User: The target is the Chromatiaceae regulatory protein RecX: MVDPPAPDEKSLFDSDALPGHDSLALEIRSRAIKLLTTREHSCLELQRKLEQRGYPPQAVRQVLDDLQRDDLLSEQRLAEAYVAERLGKGFGPVRIRFELREKGLSDAQIDPHLMLDDTQVLAVMARAHQRRFGPAARDDRATAAKRARFLEYRGFPSYLIARYLGDDG
The starting minibinder is: MTREEILERLEEGDEPLSNEEAKELIREVRALIARGEEDPEELEELIEEVEQDASIAESLERREAKA
Where does it sit?

Reply: All structures and binding effects here are computed; no binder was made or tested. The binder's first helix and following loop meet target Lys89, Arg131, Arg132 and Tyr153. Its third helix runs from a basic patch around target Arg31, Arg39 and Lys49 to Arg95 and Phe98.

User: Does binding survive the binder substitutions Leu10Asp/Pro16Trp/Arg63Leu intact?

Reply: No, predicted binding weakens sharply, and the mutant cannot be placed reliably. Pro16 originally rests on target Tyr153, Leu10 grazes that ring, and Arg63 lies near target Arg101. Tryptophan may fit poorly, but its effect is not isolated.

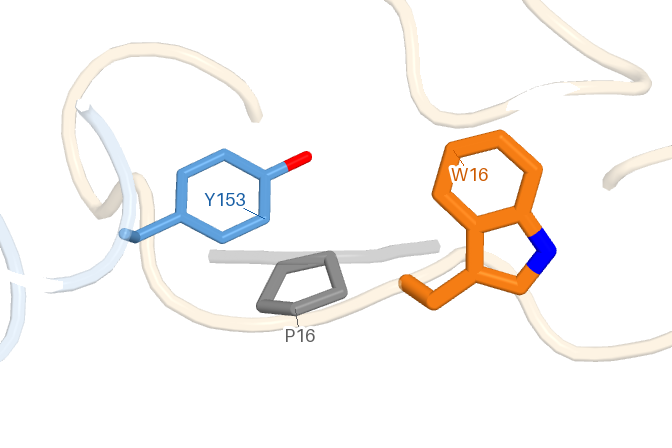
Pro16Trp beside target Tyr153, with the old side chain gray, the new one orange and the target blue. The close-ups each come from a single predicted structure, whose polar contacts are dashed; only those that persist from model to model count as bonds in the text.

User: What does Gly13Val/Glu15Val/Pro16Val do to the strength of the complex?

Reply: It is predicted to weaken it greatly, leaving no dependable arrangement. The original loop meets target Tyr153 through Pro16 and the Glu15 backbone, and branched valines may distort it.

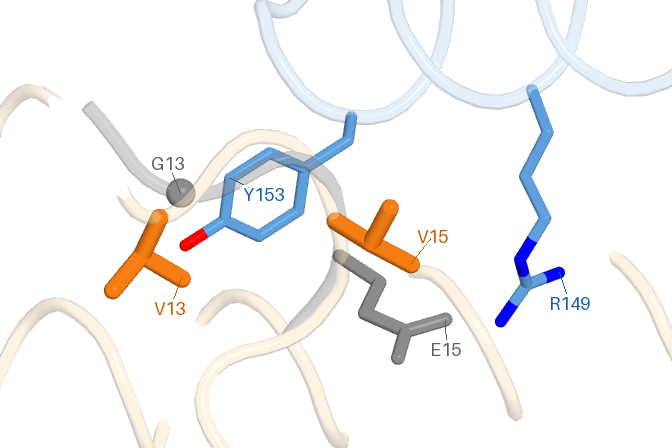
Gly13Val/Glu15Val near target Arg149 and Tyr153.

User: Does Glu11Leu/Asp53Phe/Ser59Lys retain, exceed or fall short of the working design's binding?

Reply: It falls short in the prediction. Leu11 and Phe53 both reach target Phe91 but give up salt bridges to target Lys89 and Arg95, respectively. Hydrogen bonds to target Tyr153 disappear, and position 59 leaves target Phe98. The new nonpolar contact apparently cannot repay these losses.

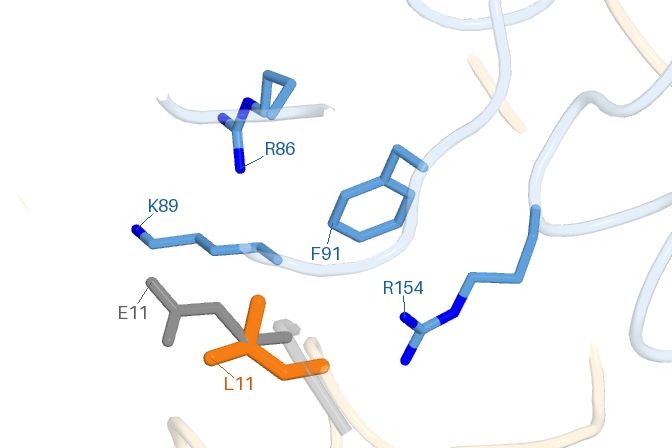
Glu11Leu among target Arg86, Lys89, Phe91 and Arg154.

User: What happens to binding with Asp14Glu/Glu44Trp/Glu45Leu?

Reply: It is expected to get much weaker, with the binder's placement uncertain. Asp14 originally pairs with target Arg132, while Glu44 hardly reaches the target. Leucine cannot reproduce binder Glu45's salt bridges to target Arg39 and Lys49, which may contribute.

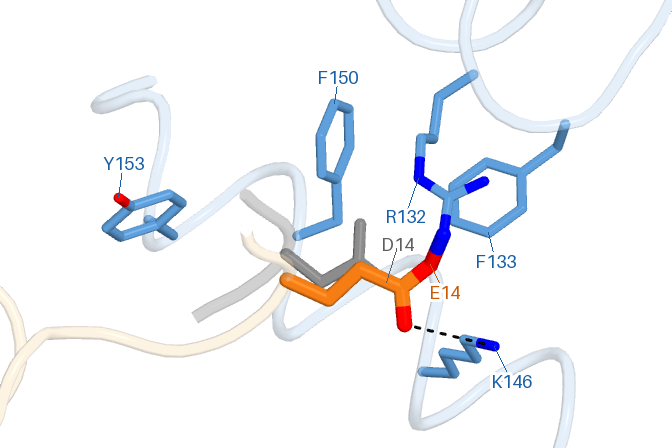
Asp14Glu near target Arg132, Lys146 and Phe150.

User: Which binds more tightly, Asp53Met/Leu60Ile or the working design?

Reply: The working design, by a wide predicted margin; the mutant finds no convincing fit. Both original residues touch target Tyr153, and methionine lacks the carboxylate that pairs with target Arg95, a plausible cost.

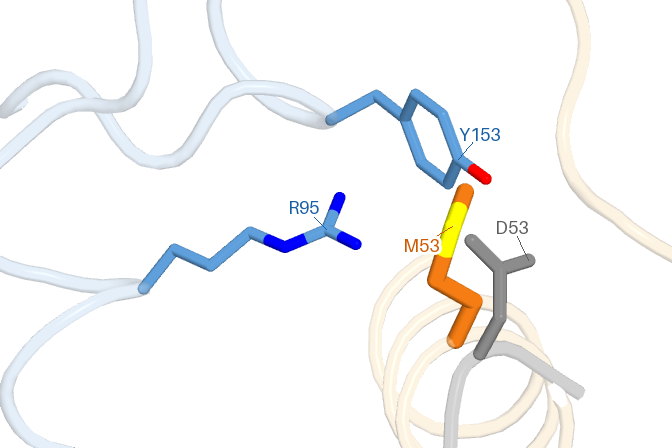
Asp53Met beside target Arg95 and Tyr153.

User: Does binding survive Glu15Val/Gln52Tyr/Leu60Met intact?

Reply: No, computed binding drops steeply. In the working design, Gln52 lies against target Glu99, while Glu15 and Leu60 meet target Tyr153. Without a trustworthy mutant structure, the cause stays unclear.

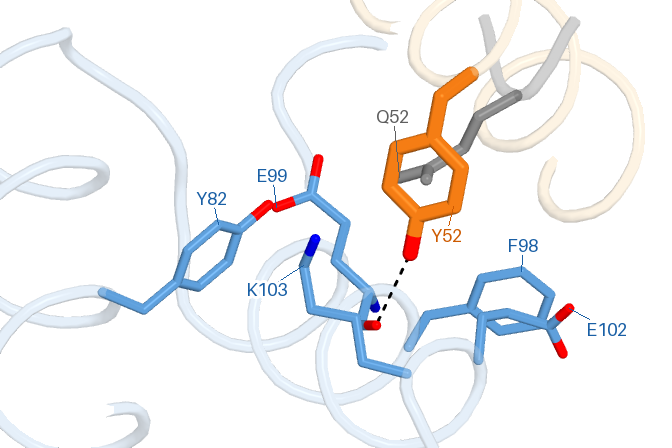
Gln52Tyr near target Phe98, Glu99 and Glu102.

User: What does Glu15Gly/Pro40Val/Leu60Glu do to the complex?

Reply: It weakens it severely in the prediction, and no clear binding mode emerges. Pro40 only brushes target Arg53 to begin with. Glycine may loosen the loop, and glutamate may poorly replace Leu60 against target Tyr153.

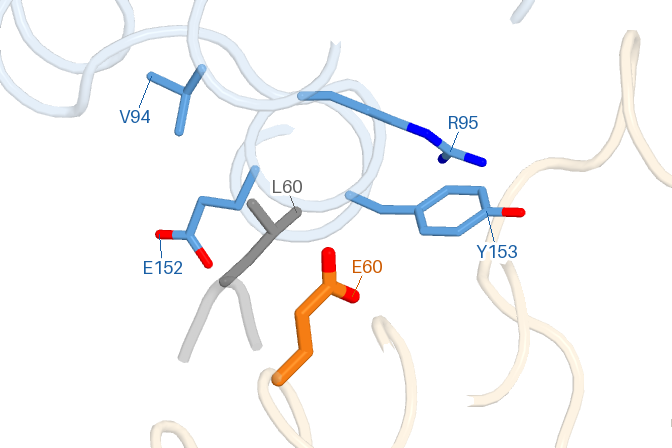
Leu60Glu, laid onto the earlier design's pose, near target Arg95, Glu152 and Tyr153.

User: Does Asp14Gln retain, exceed or fall short of the working design's binding?

Reply: It is predicted to fall short. The salt bridge to target Arg132 becomes a hydrogen bond, contact with target Phe150 goes, and the Glu15 backbone releases target Tyr153. This lone substitution suggests that negative charge matters here.

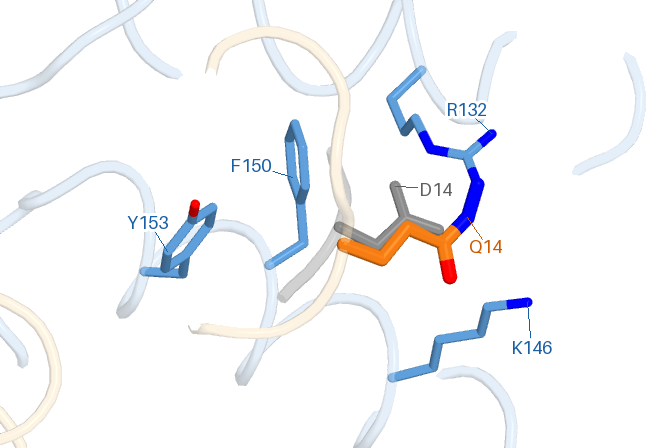
Asp14Gln near target Arg132, Phe150 and Tyr153.

User: What happens if we go with Glu45Asn/Gln52Leu?

Reply: Predicted binding improves, and this becomes the working design. Asn45 hydrogen-bonds to target Thr38 and Lys49, while binder Glu48 takes over the salt bridges to target Arg39 and Lys49. Leu52 keeps contact with target Glu99 and adds Glu102, though binder Asp14 leaves target Phe150. Either substitution could supply the gain.

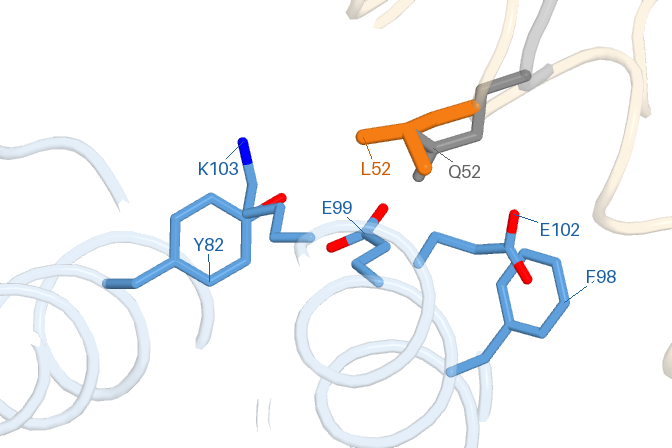
Gln52Leu near target Glu99, Glu102 and Lys103.

User: Which binds more tightly, Pro16Trp/Asn45Thr/Glu48Lys or the working design?

Reply: The working design is predicted to, by far, and the mutant has no reliable placement. Lys48 would face target Arg39 and Lys49 with a repelling charge. Pro16's ring contact and Asn45's hydrogen bonds may also suffer.

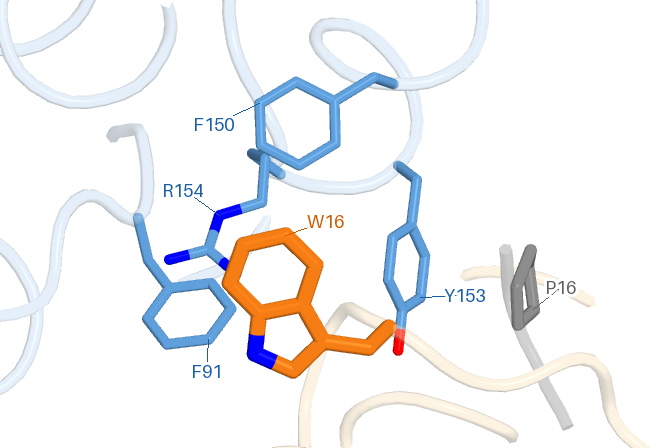
Pro16Trp, laid onto the earlier design's pose, near target Phe91, Phe150 and Tyr153.

User: Does binding survive Glu15Leu intact?

Reply: Yes, predicted binding is about the same. The hydrogen bond to target Tyr153 uses the binder's backbone, which probably explains why leucine serves equally well. The working design keeps Glu15.

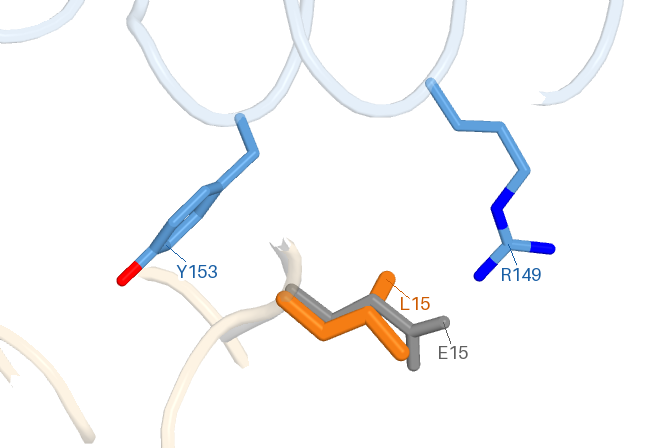
Glu15Leu beside target Arg149 and Tyr153.

User: What does Glu41Asp do to the strength of the complex?

Reply: It strengthens the modelled complex and is carried forward. In the working design, Glu41 simply leans on target Lys34 and Leu35. Asp41 keeps the Leu35 contact and forms salt bridges with target Arg31 and Lys34, and binder Asp39 also pairs with that lysine. The shorter side chain seems to position its charge better.

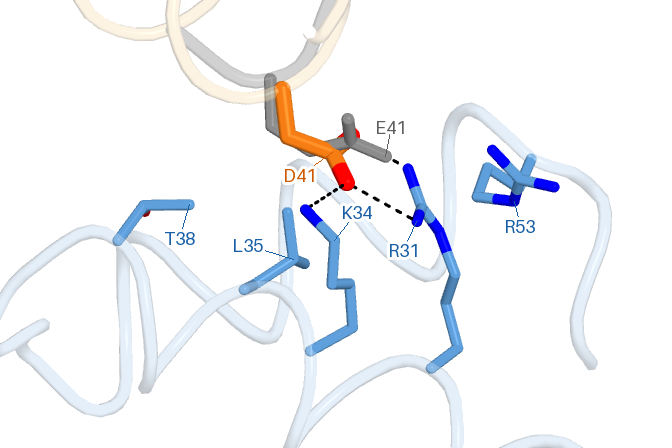
Glu41Asp among target Arg31, Lys34 and Leu35.

User: Does Leu52Lys/Ser55Trp/Glu64Tyr retain, exceed or fall short of the working design's binding?

Reply: It falls far short in the prediction. Lys52 loses leucine's contacts with target Glu99 and Glu102 and approaches target Lys103, probably unfavorably. Position 55 shifts from target Phe98 to Glu102. Tyr64 removes a like-charge pairing with target Glu152 and hydrogen-bonds to the target's Phe156 backbone, apparently without compensating.

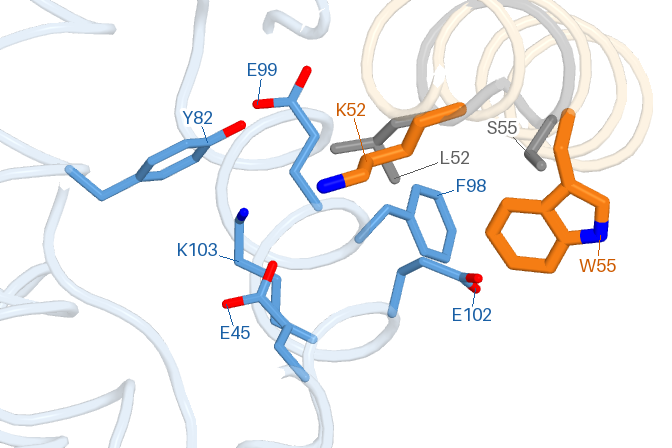
Leu52Lys/Ser55Trp near target Phe98, Glu102 and Lys103.

User: What happens to binding with Asp39Lys/Glu48Ile?

Reply: It is computed to get much weaker, with no credible docked arrangement. Asp39 pairs with target Lys34, and Glu48 with target Arg39 and Lys49, so removing both acids likely spoils the match to this basic patch.

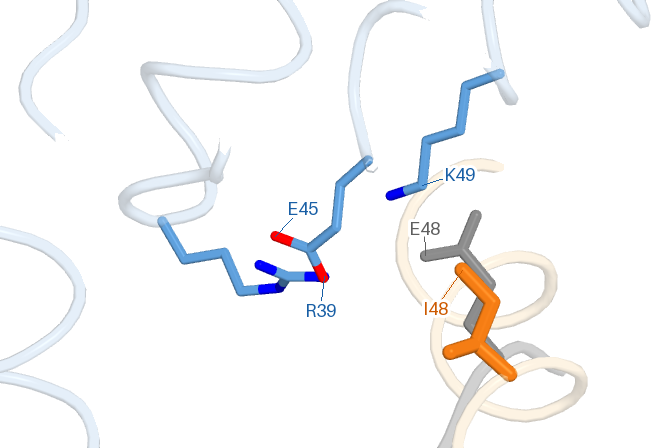
Glu48Ile near target Arg39, Glu45 and Lys49.

User: Which binds more tightly, Glu11Asp/Glu64Arg/Lys66Ala or the working design?

Reply: The mutant is predicted to, and it becomes the working design. Arg64 turns a like-charge pairing with target Glu152 into a salt bridge, a plausible but unisolated benefit. Asp11 preserves the links to target Lys89 and Arg154, and position 66 has no lasting contact either way. Binder Ile56 replaces Leu60 against target Tyr153.

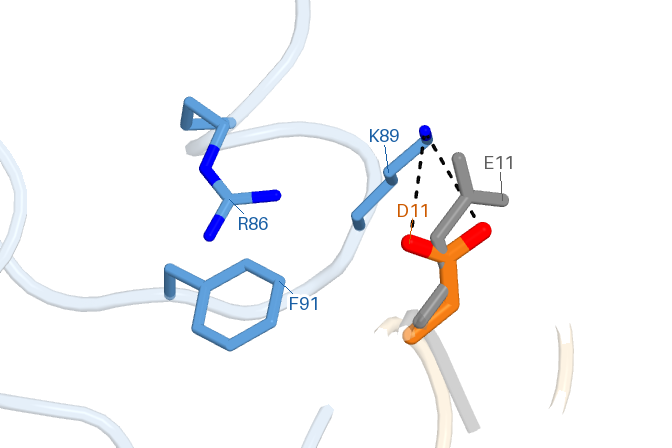
Glu11Asp near target Arg86, Lys89 and Phe91.

User: Does binding survive Glu48Asp/Ser55Lys/Arg62Glu intact?

Reply: Yes, modelled binding is roughly unchanged, and the working design stays. Asp48 keeps the salt bridges to target Arg39 and Lys49, and position 62 remains off the interface. Lys55 still touches target Phe98 and adds a salt bridge to target Glu102, without evident net gain.

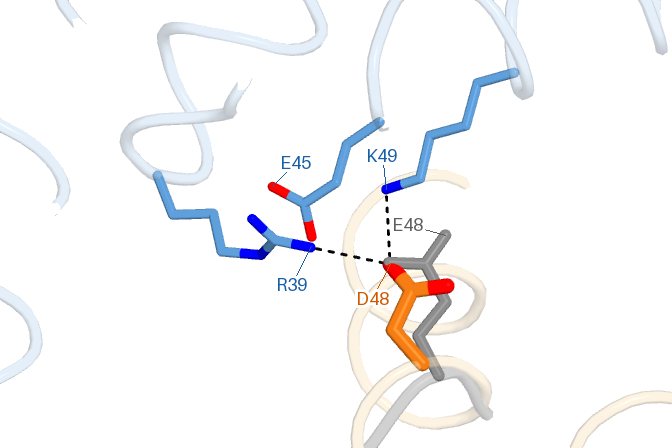
Glu48Asp near target Arg39, Glu45 and Lys49.

User: What does Asp14Glu/Glu15Ala/Asp41Phe do to the complex?

Reply: It is predicted to weaken it. Glu14 and Ala15 preserve their positions' contacts. Phe41 lies against target Arg31, Lys34 and Leu35, but the salt bridges from binder positions 41 and 39 vanish, which is the likeliest cost.

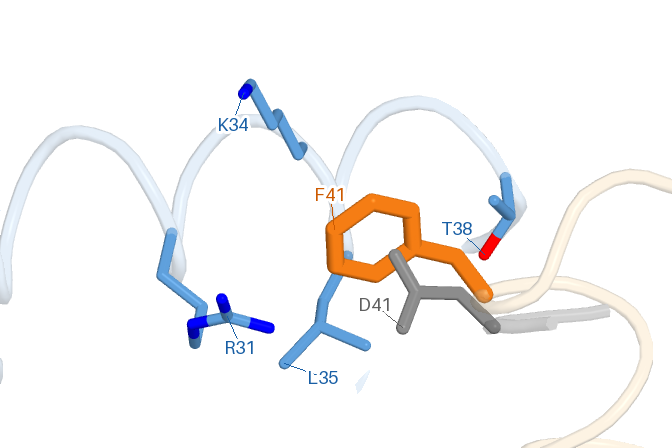
Asp41Phe among target Arg31, Lys34, Leu35 and Thr38.

User: Does Asp41Gln/Leu52Lys retain, exceed or fall short of the working design's binding?

Reply: Its expected binding falls far short, and its position is unresolved. Glutamine lacks Asp41's charge for target Arg31 and Lys34, while lysine may trade Leu52's packing for repulsion from target Lys103.

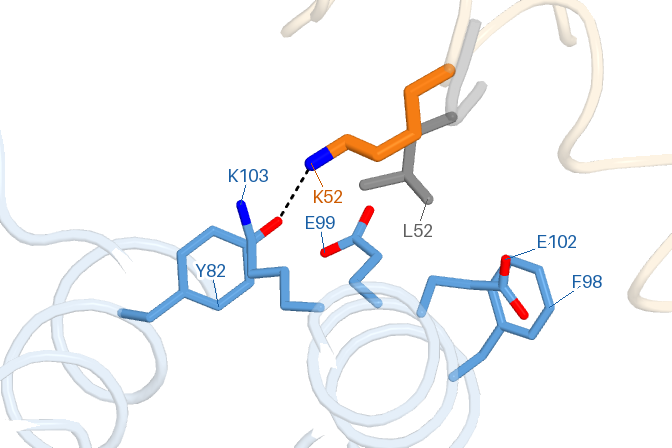
Leu52Lys near target Glu99, Glu102 and Lys103.

User: What happens if we go with Leu7Gln/Ile56Val/Ala57Gly?

Reply: Predicted binding improves, and the substitutions are kept. Val56 stays against target Arg95 and Phe98 but yields target Tyr153 to binder Leu60. Gln7 newly grazes target Lys89, and position 57 still makes no consistent contact. These small shifts do not clearly explain the gain.

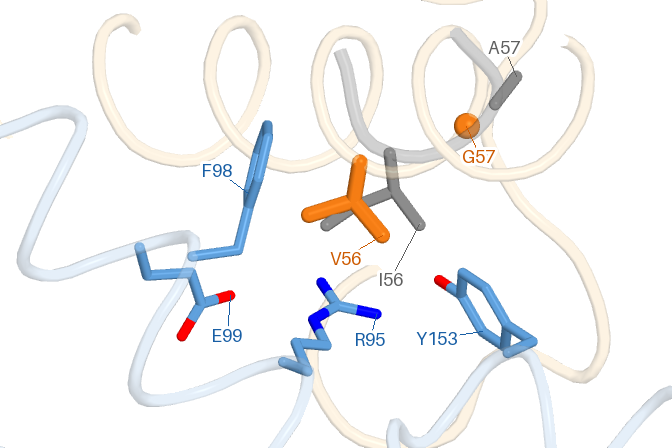
Ile56Val/Ala57Gly near target Arg95, Phe98 and Tyr153.

User: Which design comes out best overall?

Reply: The one carrying Leu7Gln/Glu11Asp/Glu41Asp/Glu45Asn/Gln52Leu/Ile56Val/Ala57Gly/Glu64Arg/Lys66Ala. It is predicted to bind far better than the start, with a confidently modelled interface.

Its sequence is: MTREEIQERLDEGDEPLSNEEAKELIREVRALIARGEEDPDELENLIEEVELDASVGESLERRRAAA

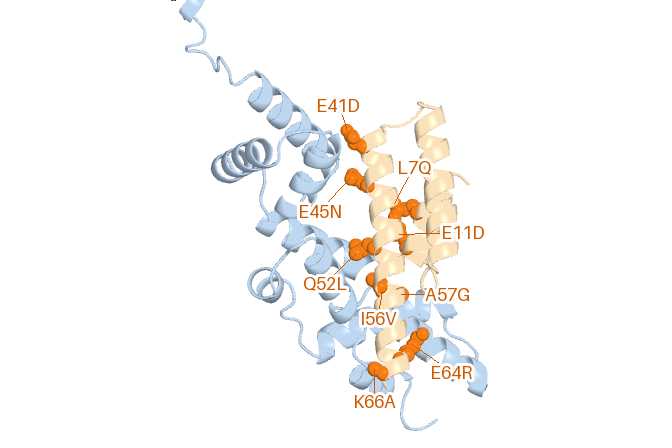
The final complex, with the target pale blue, the binder pale orange and side chains that differ from the start as orange spheres.

User: What does this target want from a binder?

Reply: The predictions favor acids facing its basic residues: binder Asp11 at target Lys89, Asp14 at Arg132, Asp39 and Asp41 around Lys34, Glu or Asp48 at Arg39 and Lys49, and Asp53 at Arg95. Target Glu152 instead appears to suit binder Arg64.

They also favor binder Asn45 for hydrogen bonding, Leu52 against target Glu99 and Glu102, and modest nonpolar side chains by the aromatic rings: binder Val56 at target Phe98, and binder Pro16 and Leu60 at target Tyr153. Binder position 15 works through its backbone and tolerates leucine.

They disfavor removing those paired acids, replacing binder Pro16, or putting lysine at binder position 52. Most of these preferences are inferred from combined substitutions; only binder positions 14, 15 and 41 are examined alone.